The target is small ribosomal subunit protein bS6 from a Nitrospinota bacterium.

Target sequence: MPKYECVYIVEPEKTEDQVVQITNDLKAFVEKEGGTVEHIEQWGKKKNAYTIGKSRYGYYTLMHYTVTGPTVAKIERNLNLNESVLKFITVNHNPQTLLRPSSEVPSTYGNKEGGGGRY

Starting nanobody, numbered sequentially: QVQLVESGGGLVQAGGSLRLSCAASGFTDGLNIMHWYRQAPGKEREWVAAILVDGDPSHYADSVKGRFTISRDNAKNTVYLQMNSLKPEDTAVYYCNVLRFSGGTGAGSYWGQGTQVTVSA

All structures and outcomes here are model predictions, with no experiment behind them.

The first variant, I33P, L52K, F101Q and Y110N, is a weaker predicted binder than the starting sequence and cannot be placed reliably on the target. Originally, Ile33 in CDR1 packs against the target's Val7 and Trp43, Leu52 in CDR2 against its Lys46, and Phe101 in CDR3 against its Val7, Ile9 and Lys87 to Ile89. Tyr110 has no stable contact. Stripping away so much hydrophobic surface probably hurts, though no single edit can be blamed.

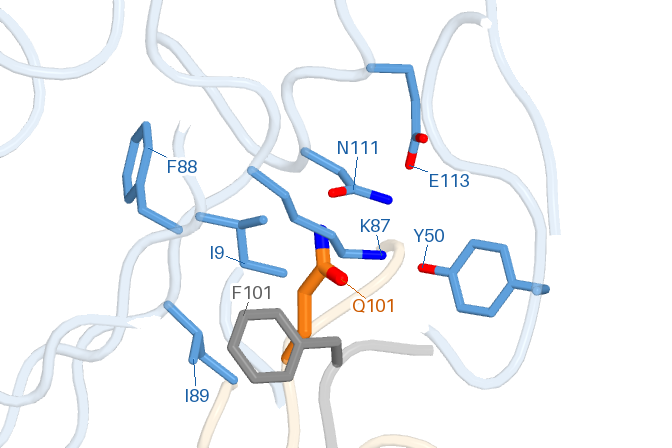
F101Q overlaid on the earlier pose near the target's Ile9, Lys87, Phe88 and Ile89, with the old side chain gray, the new one orange and target residues blue. In every panel, a dashed line is a polar contact in that particular model; the description keeps to bonds found in a majority of the models.

Predicted binding by the D54E variant surpasses that of the parent sequence, so the edit is kept. Asp54 in CDR2 only grazes the target's Lys47 and Ala49, the longer glutamate finds no lasting partner, and the binder's Asp56 stops packing on target Lys46. The contacts don't explain the gain.

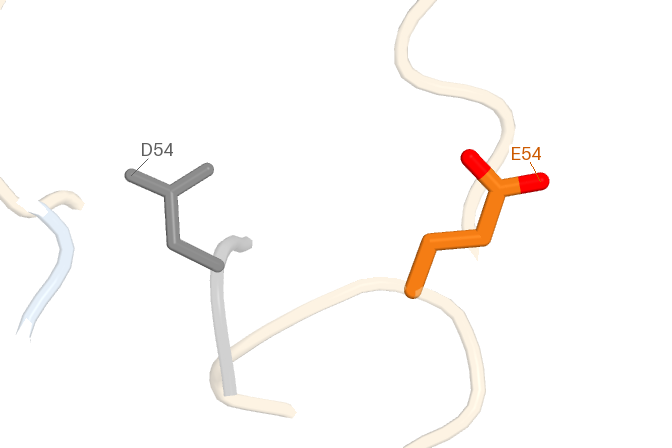
D54E with the old binder overlaid on the new pose, no target residue being close enough to draw.

According to the prediction, S102P, G103R, G106P and G108R make the binder better at holding the target, and all four are carried forward. These CDR3 positions previously made glancing contacts at most. Now the Pro102 backbone hydrogen-bonds to the target's Tyr50, Arg103 packs on that same residue, Pro106 brushes target Asn111, and Arg108 forms a salt bridge with target Glu104. Replacing glycines and adding prolines may stiffen the loop, but the pose also shifts, so the credit is shared.

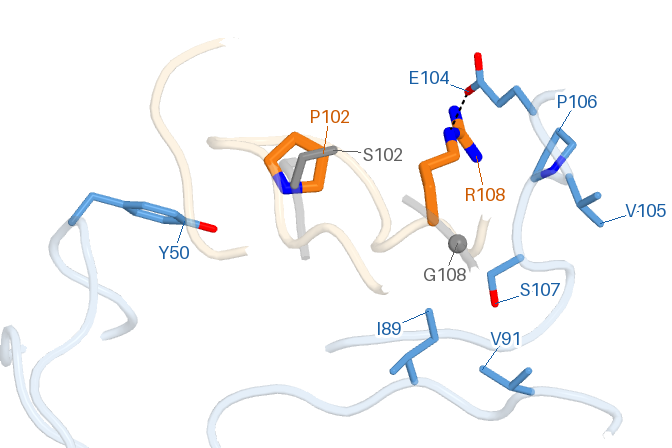
G108R and S102P with the target's Tyr50, Ile89, Val91 and Glu104.

The variant carrying F101I, P106K, R108I and Y110L is a weaker binder in the model. Ile101 keeps the backbone hydrogen bond to the target's Tyr50 but no longer packs on its Ile9. The binder also loses Arg108's salt bridge and Tyr110's packing, both with target Glu104, while Lys106 merely skims target Ser107. CDR3 seems to give up contacts with little in return.

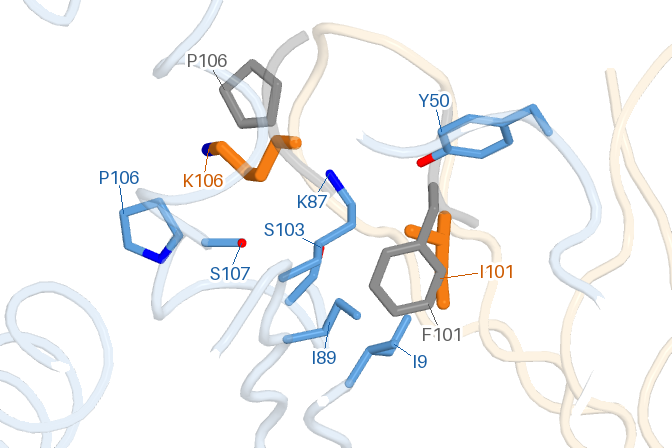
F101I and P106K with the target's Ile9, Tyr50, Lys87, Ile89 and Ser107.

With P57S, computed binding exceeds that of the parent sequence, and the serine stays. Pro57 in CDR2 hardly reaches the target's Lys46, whereas Ser57 packs against it and makes a hydrogen bond. A small polar residue suits a lysine neighbor, and this plausibly outweighs the hydrogen bond lost between the binder's His59 and target Trp43.

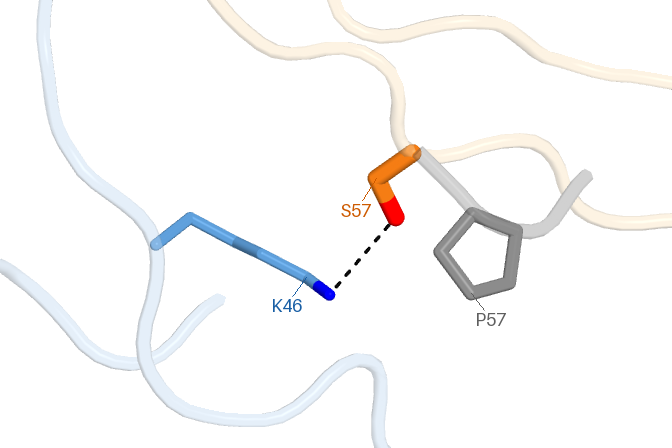
P57S beside the target's Lys46.

A107G is predicted to make the binder worse at holding the target. The methyl group of Ala107 rests on the target's Ile89, while glycine only brushes that residue, Ser107 and Asn111. Losing a small hydrophobic contact and loosening CDR3 could both count against it in this parent sequence.

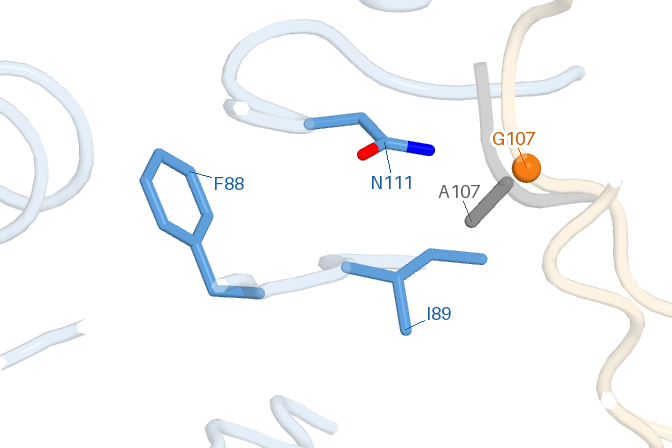
A107G with the target's Phe88, Ile89 and Asn111.

As a variant of the parent sequence, F101M is a weaker predicted binder. Methionine retains the backbone hydrogen bond to the target's Tyr50 and the packing on its Lys87 and Ile89, but drops the contact with Phe88. In this setting, a flexible chain may cover the strand less fully than an aromatic ring.

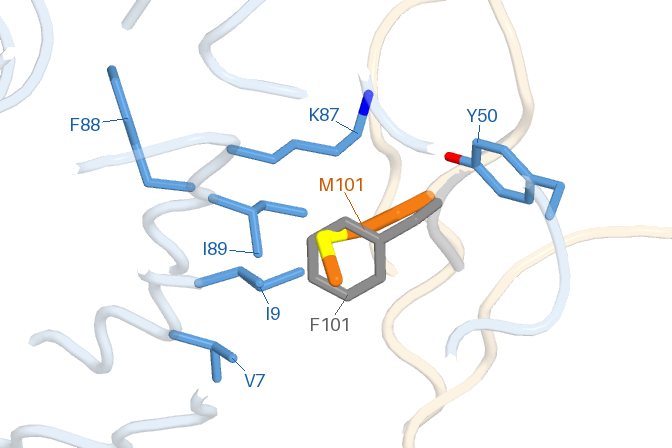
F101M with the target's Tyr50, Lys87, Phe88 and Ile89.

Modelled binding by the L31I, F101I, G104I and R108S variant trails that of the parent sequence. Ile31 in CDR1 keeps the target's Tyr50 but lets go of its Asn48, and Ile101 loses target Phe88. Ile104 finds no steady partner, and Ser108 cannot replace the salt bridge to target Glu104. Any of these changes could contribute.

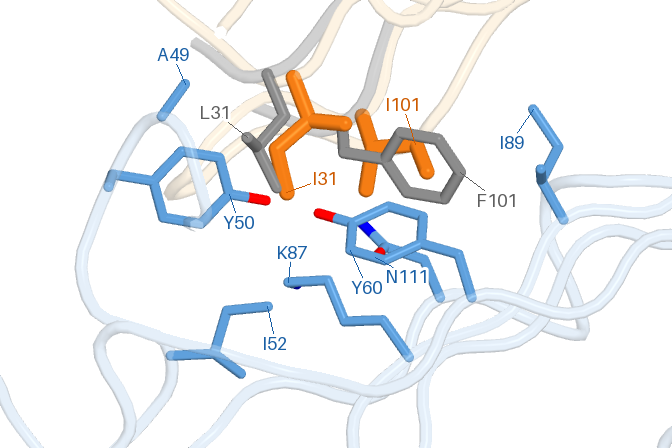
L31I and F101I with the target's Ala49, Tyr50, Tyr60, Lys87 and Ile89.

According to the prediction, G30S, L31I, A50L and P102H make the binder much worse at holding the target. Ser30, like the glycine before it, only skims target Tyr50. Ile31 trades target Asn48 for Ala49 and Tyr60, and Leu50 reaches target Leu62 as well as Trp43. However, His102 loses the backbone hydrogen bond to target Tyr50, and framework Arg45 and Trp47 lose contacts with target Asn94 and Glu41. A less ordered CDR3 or crowding by Leu50 could be responsible.

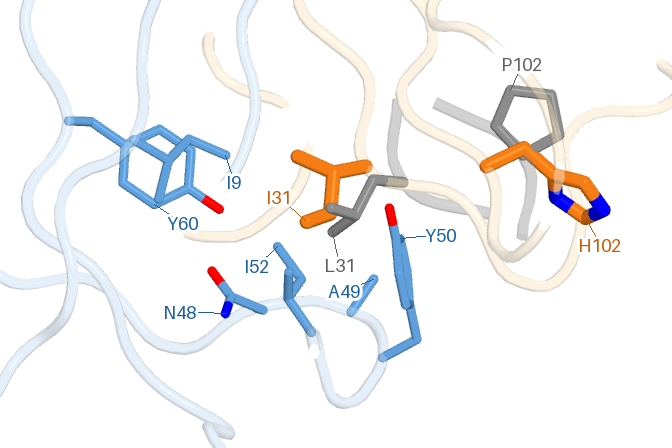
L31I and P102H with the target's Asn48, Ala49, Tyr50 and Tyr60.

Y110F gives about as effective a binder in the model, and the parent sequence is retained. Both rings pack on the target's Glu104, which suggests that the tyrosine hydroxyl adds little at this CDR3 position.

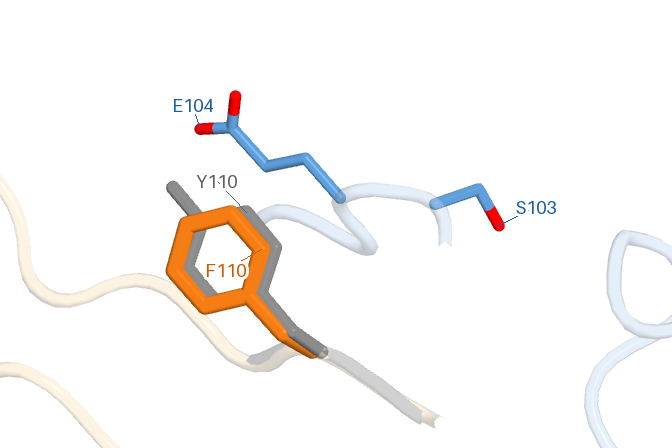
Y110F with the target's Ser103 and Glu104.

Predicted binding by the R108G variant falls behind that of the parent sequence. The salt bridge to the target's Glu104 disappears, leaving glycine just within reach of its Ile89, and the binder's Arg45 loses its hydrogen bond to the target's Asn94 backbone. This single edit supports a role for Arg108, through its charge or by restraining the loop.

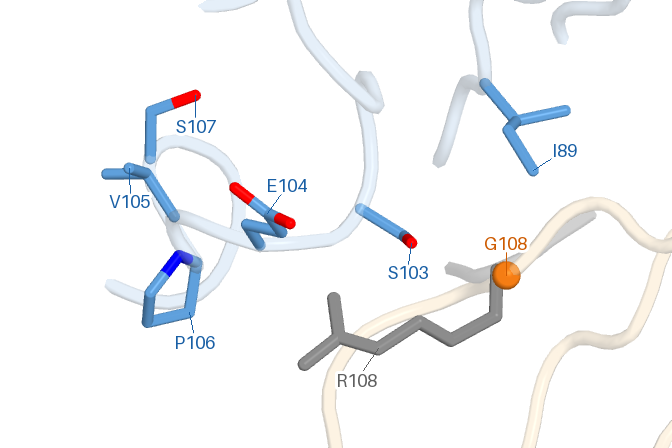
R108G with the target's Ile89, Glu104 and Ser107.

Together, L52F, F101M and G104S are expected to weaken the binder's hold. Phe52 packs on the target's Trp43, Lys46 and Tyr60 just as leucine does, Met101 again misses target Phe88, and Ser104 gives up a faint contact with target Glu113. The binder's Leu31 and Ile33 also lose some packing, so the larger ring brings no evident compensation.

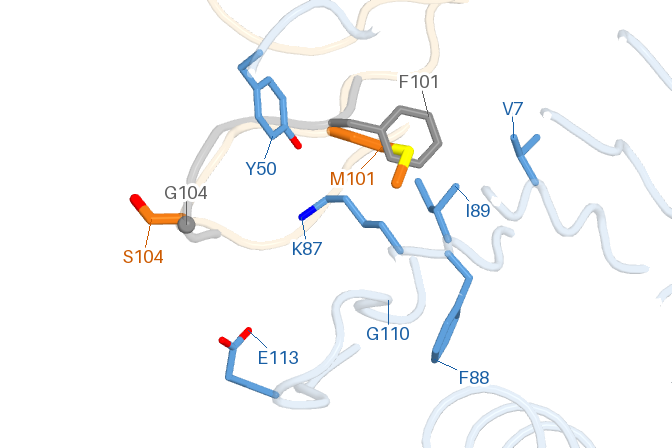
F101M and G104S with the target's Tyr50, Lys87, Phe88, Ile89 and Glu113.

The variant combining N32L, L52F, F101M and A107G is a stronger predicted binder and becomes the parent sequence. Position 32 in CDR1 has no stable target contact before or after, Phe52 keeps leucine's partners, and Met101 and Gly107 shed the same packing as they did singly. Elsewhere, the binder's His35 exchanges its hydrogen bond to target Glu5 for packing on Trp43, and framework Tyr37 packs on and hydrogen-bonds to target His64. The binder may sit better on the sheet, but no variant isolates the cause. Two edits that are unfavorable alone thus belong to a favorable combination.

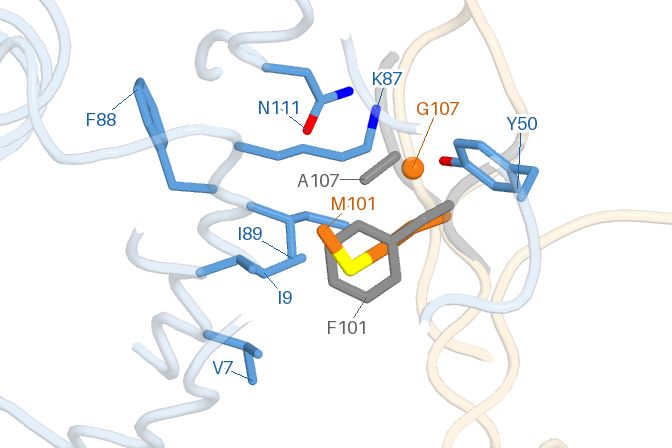
F101M and A107G with the target's Tyr50, Lys87, Phe88 and Ile89.

Computed binding by the L31V, D56G and G104S variant surpasses that of the parent sequence, and all three edits are kept. Val31 holds only the target's Tyr50, where leucine also reached Ala49 and Tyr60. Position 56 has no steady contact either way, and Ser104 loses a backbone hydrogen bond to target Glu113. These local changes don't explain the improvement, though framework Arg45 and Tyr95 gain packing on the target's helical Leu98, which may help.

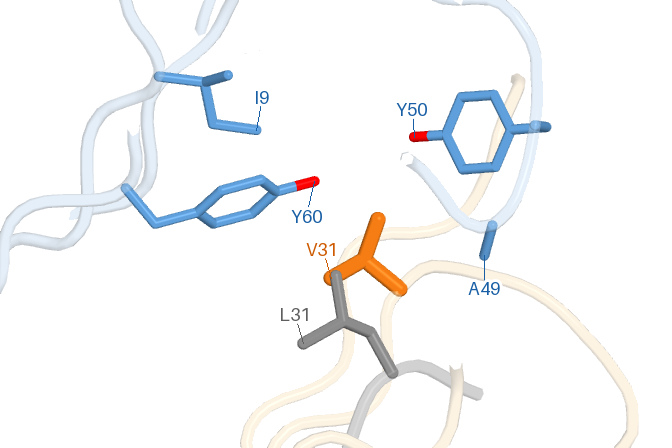
L31V with the target's Ala49, Tyr50 and Tyr60.

According to the prediction, R100G, P106G and R108E leave the binder far worse at holding the target. Little direct contact is at stake: position 100 grazes target Ile89 either way, Pro106 has no steady partner, and Arg108 by now only brushes target Ile89 and Val91, which glutamate fails to do. Two new glycines could loosen CDR3, and the more negative loop may suit the region around target Glu104 poorly. The binder's Arg45 also loses target Leu98.

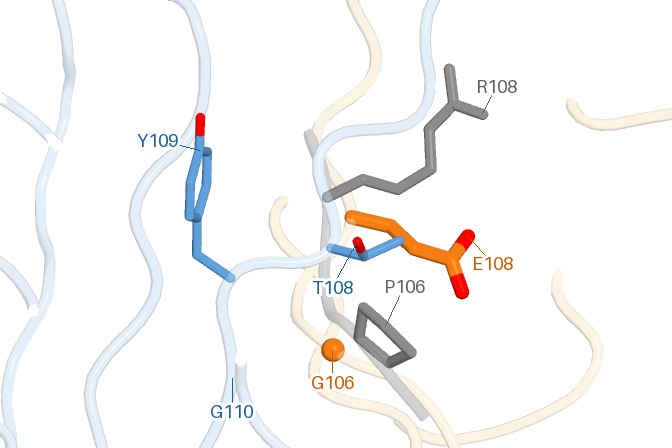
R108E and P106G with the old binder overlaid on the new pose, near the target's Thr108, Tyr109 and Gly110.

R103H yields a roughly equally effective binder in the model and is not adopted. Histidine packs on the target's Tyr50 as arginine does, suggesting that this contact needs surface more than a full positive charge.

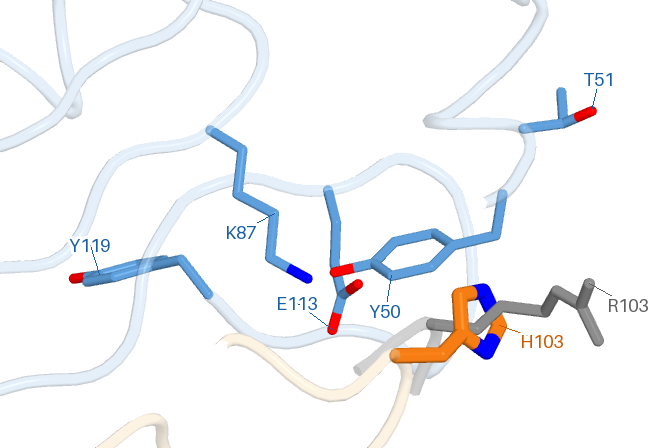
R103H with the target's Tyr50, Thr51, Lys87 and Glu113.

The best design is therefore the parent sequence established by L31V, D56G and G104S. It is predicted to bind far better than the starting nanobody, with a confidently modelled interface.

Final sequence: QVQLVESGGGLVQAGGSLRLSCAASGFTDGVLIMHWYRQAPGKEREWVAAIFVEGGSSHYADSVKGRFTISRDNAKNTVYLQMNSLKPEDTAVYYCNVLRMPRSTPGRSYWGQGTQVTVSA

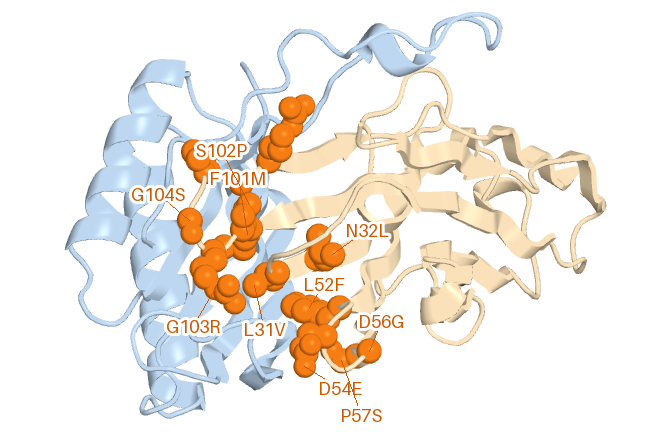
The final complex, with the target pale blue, the binder pale orange and side chains that differ from the start as orange spheres.

The predictions favor a binder that covers the target's sheet with hydrophobic side chains and secures its edges with hydrogen bonds. Target Trp43 is surrounded by the binder's Ile33, His35, Trp47, Ala50, Phe52 and His59. The target's Val7, Ile9, Phe88, Ile89 and Val91 are covered by binder Leu99 and a large nonpolar residue at 101, phenylalanine or, in the right company, methionine. Framework Tyr37 hydrogen-bonds to target Glu5 and His64, while Arg45, Tyr95 and Trp111 gather on target Leu98.

At the edges, the models favor a small polar residue, Ser57, beside target Lys46. Target Tyr50 takes backbone hydrogen bonds from binder positions 101 and 102, with proline at 102, and packing from Val31 and either arginine or histidine at 103. Arginine is preferred at binder position 108, even though its salt bridge does not persist, and either tyrosine or phenylalanine serves at 110.

The predictions argue against putting polar residues into the hydrophobic patches, replacing Arg108, or combining extra glycines with negative charge in CDR3. Isoleucine at 101, leucine at 50 and histidine at 102 appear only in poorer variants, though never alone. Since an edit's predicted effect can depend on the edits around it, each is best judged in the sequence that will carry it.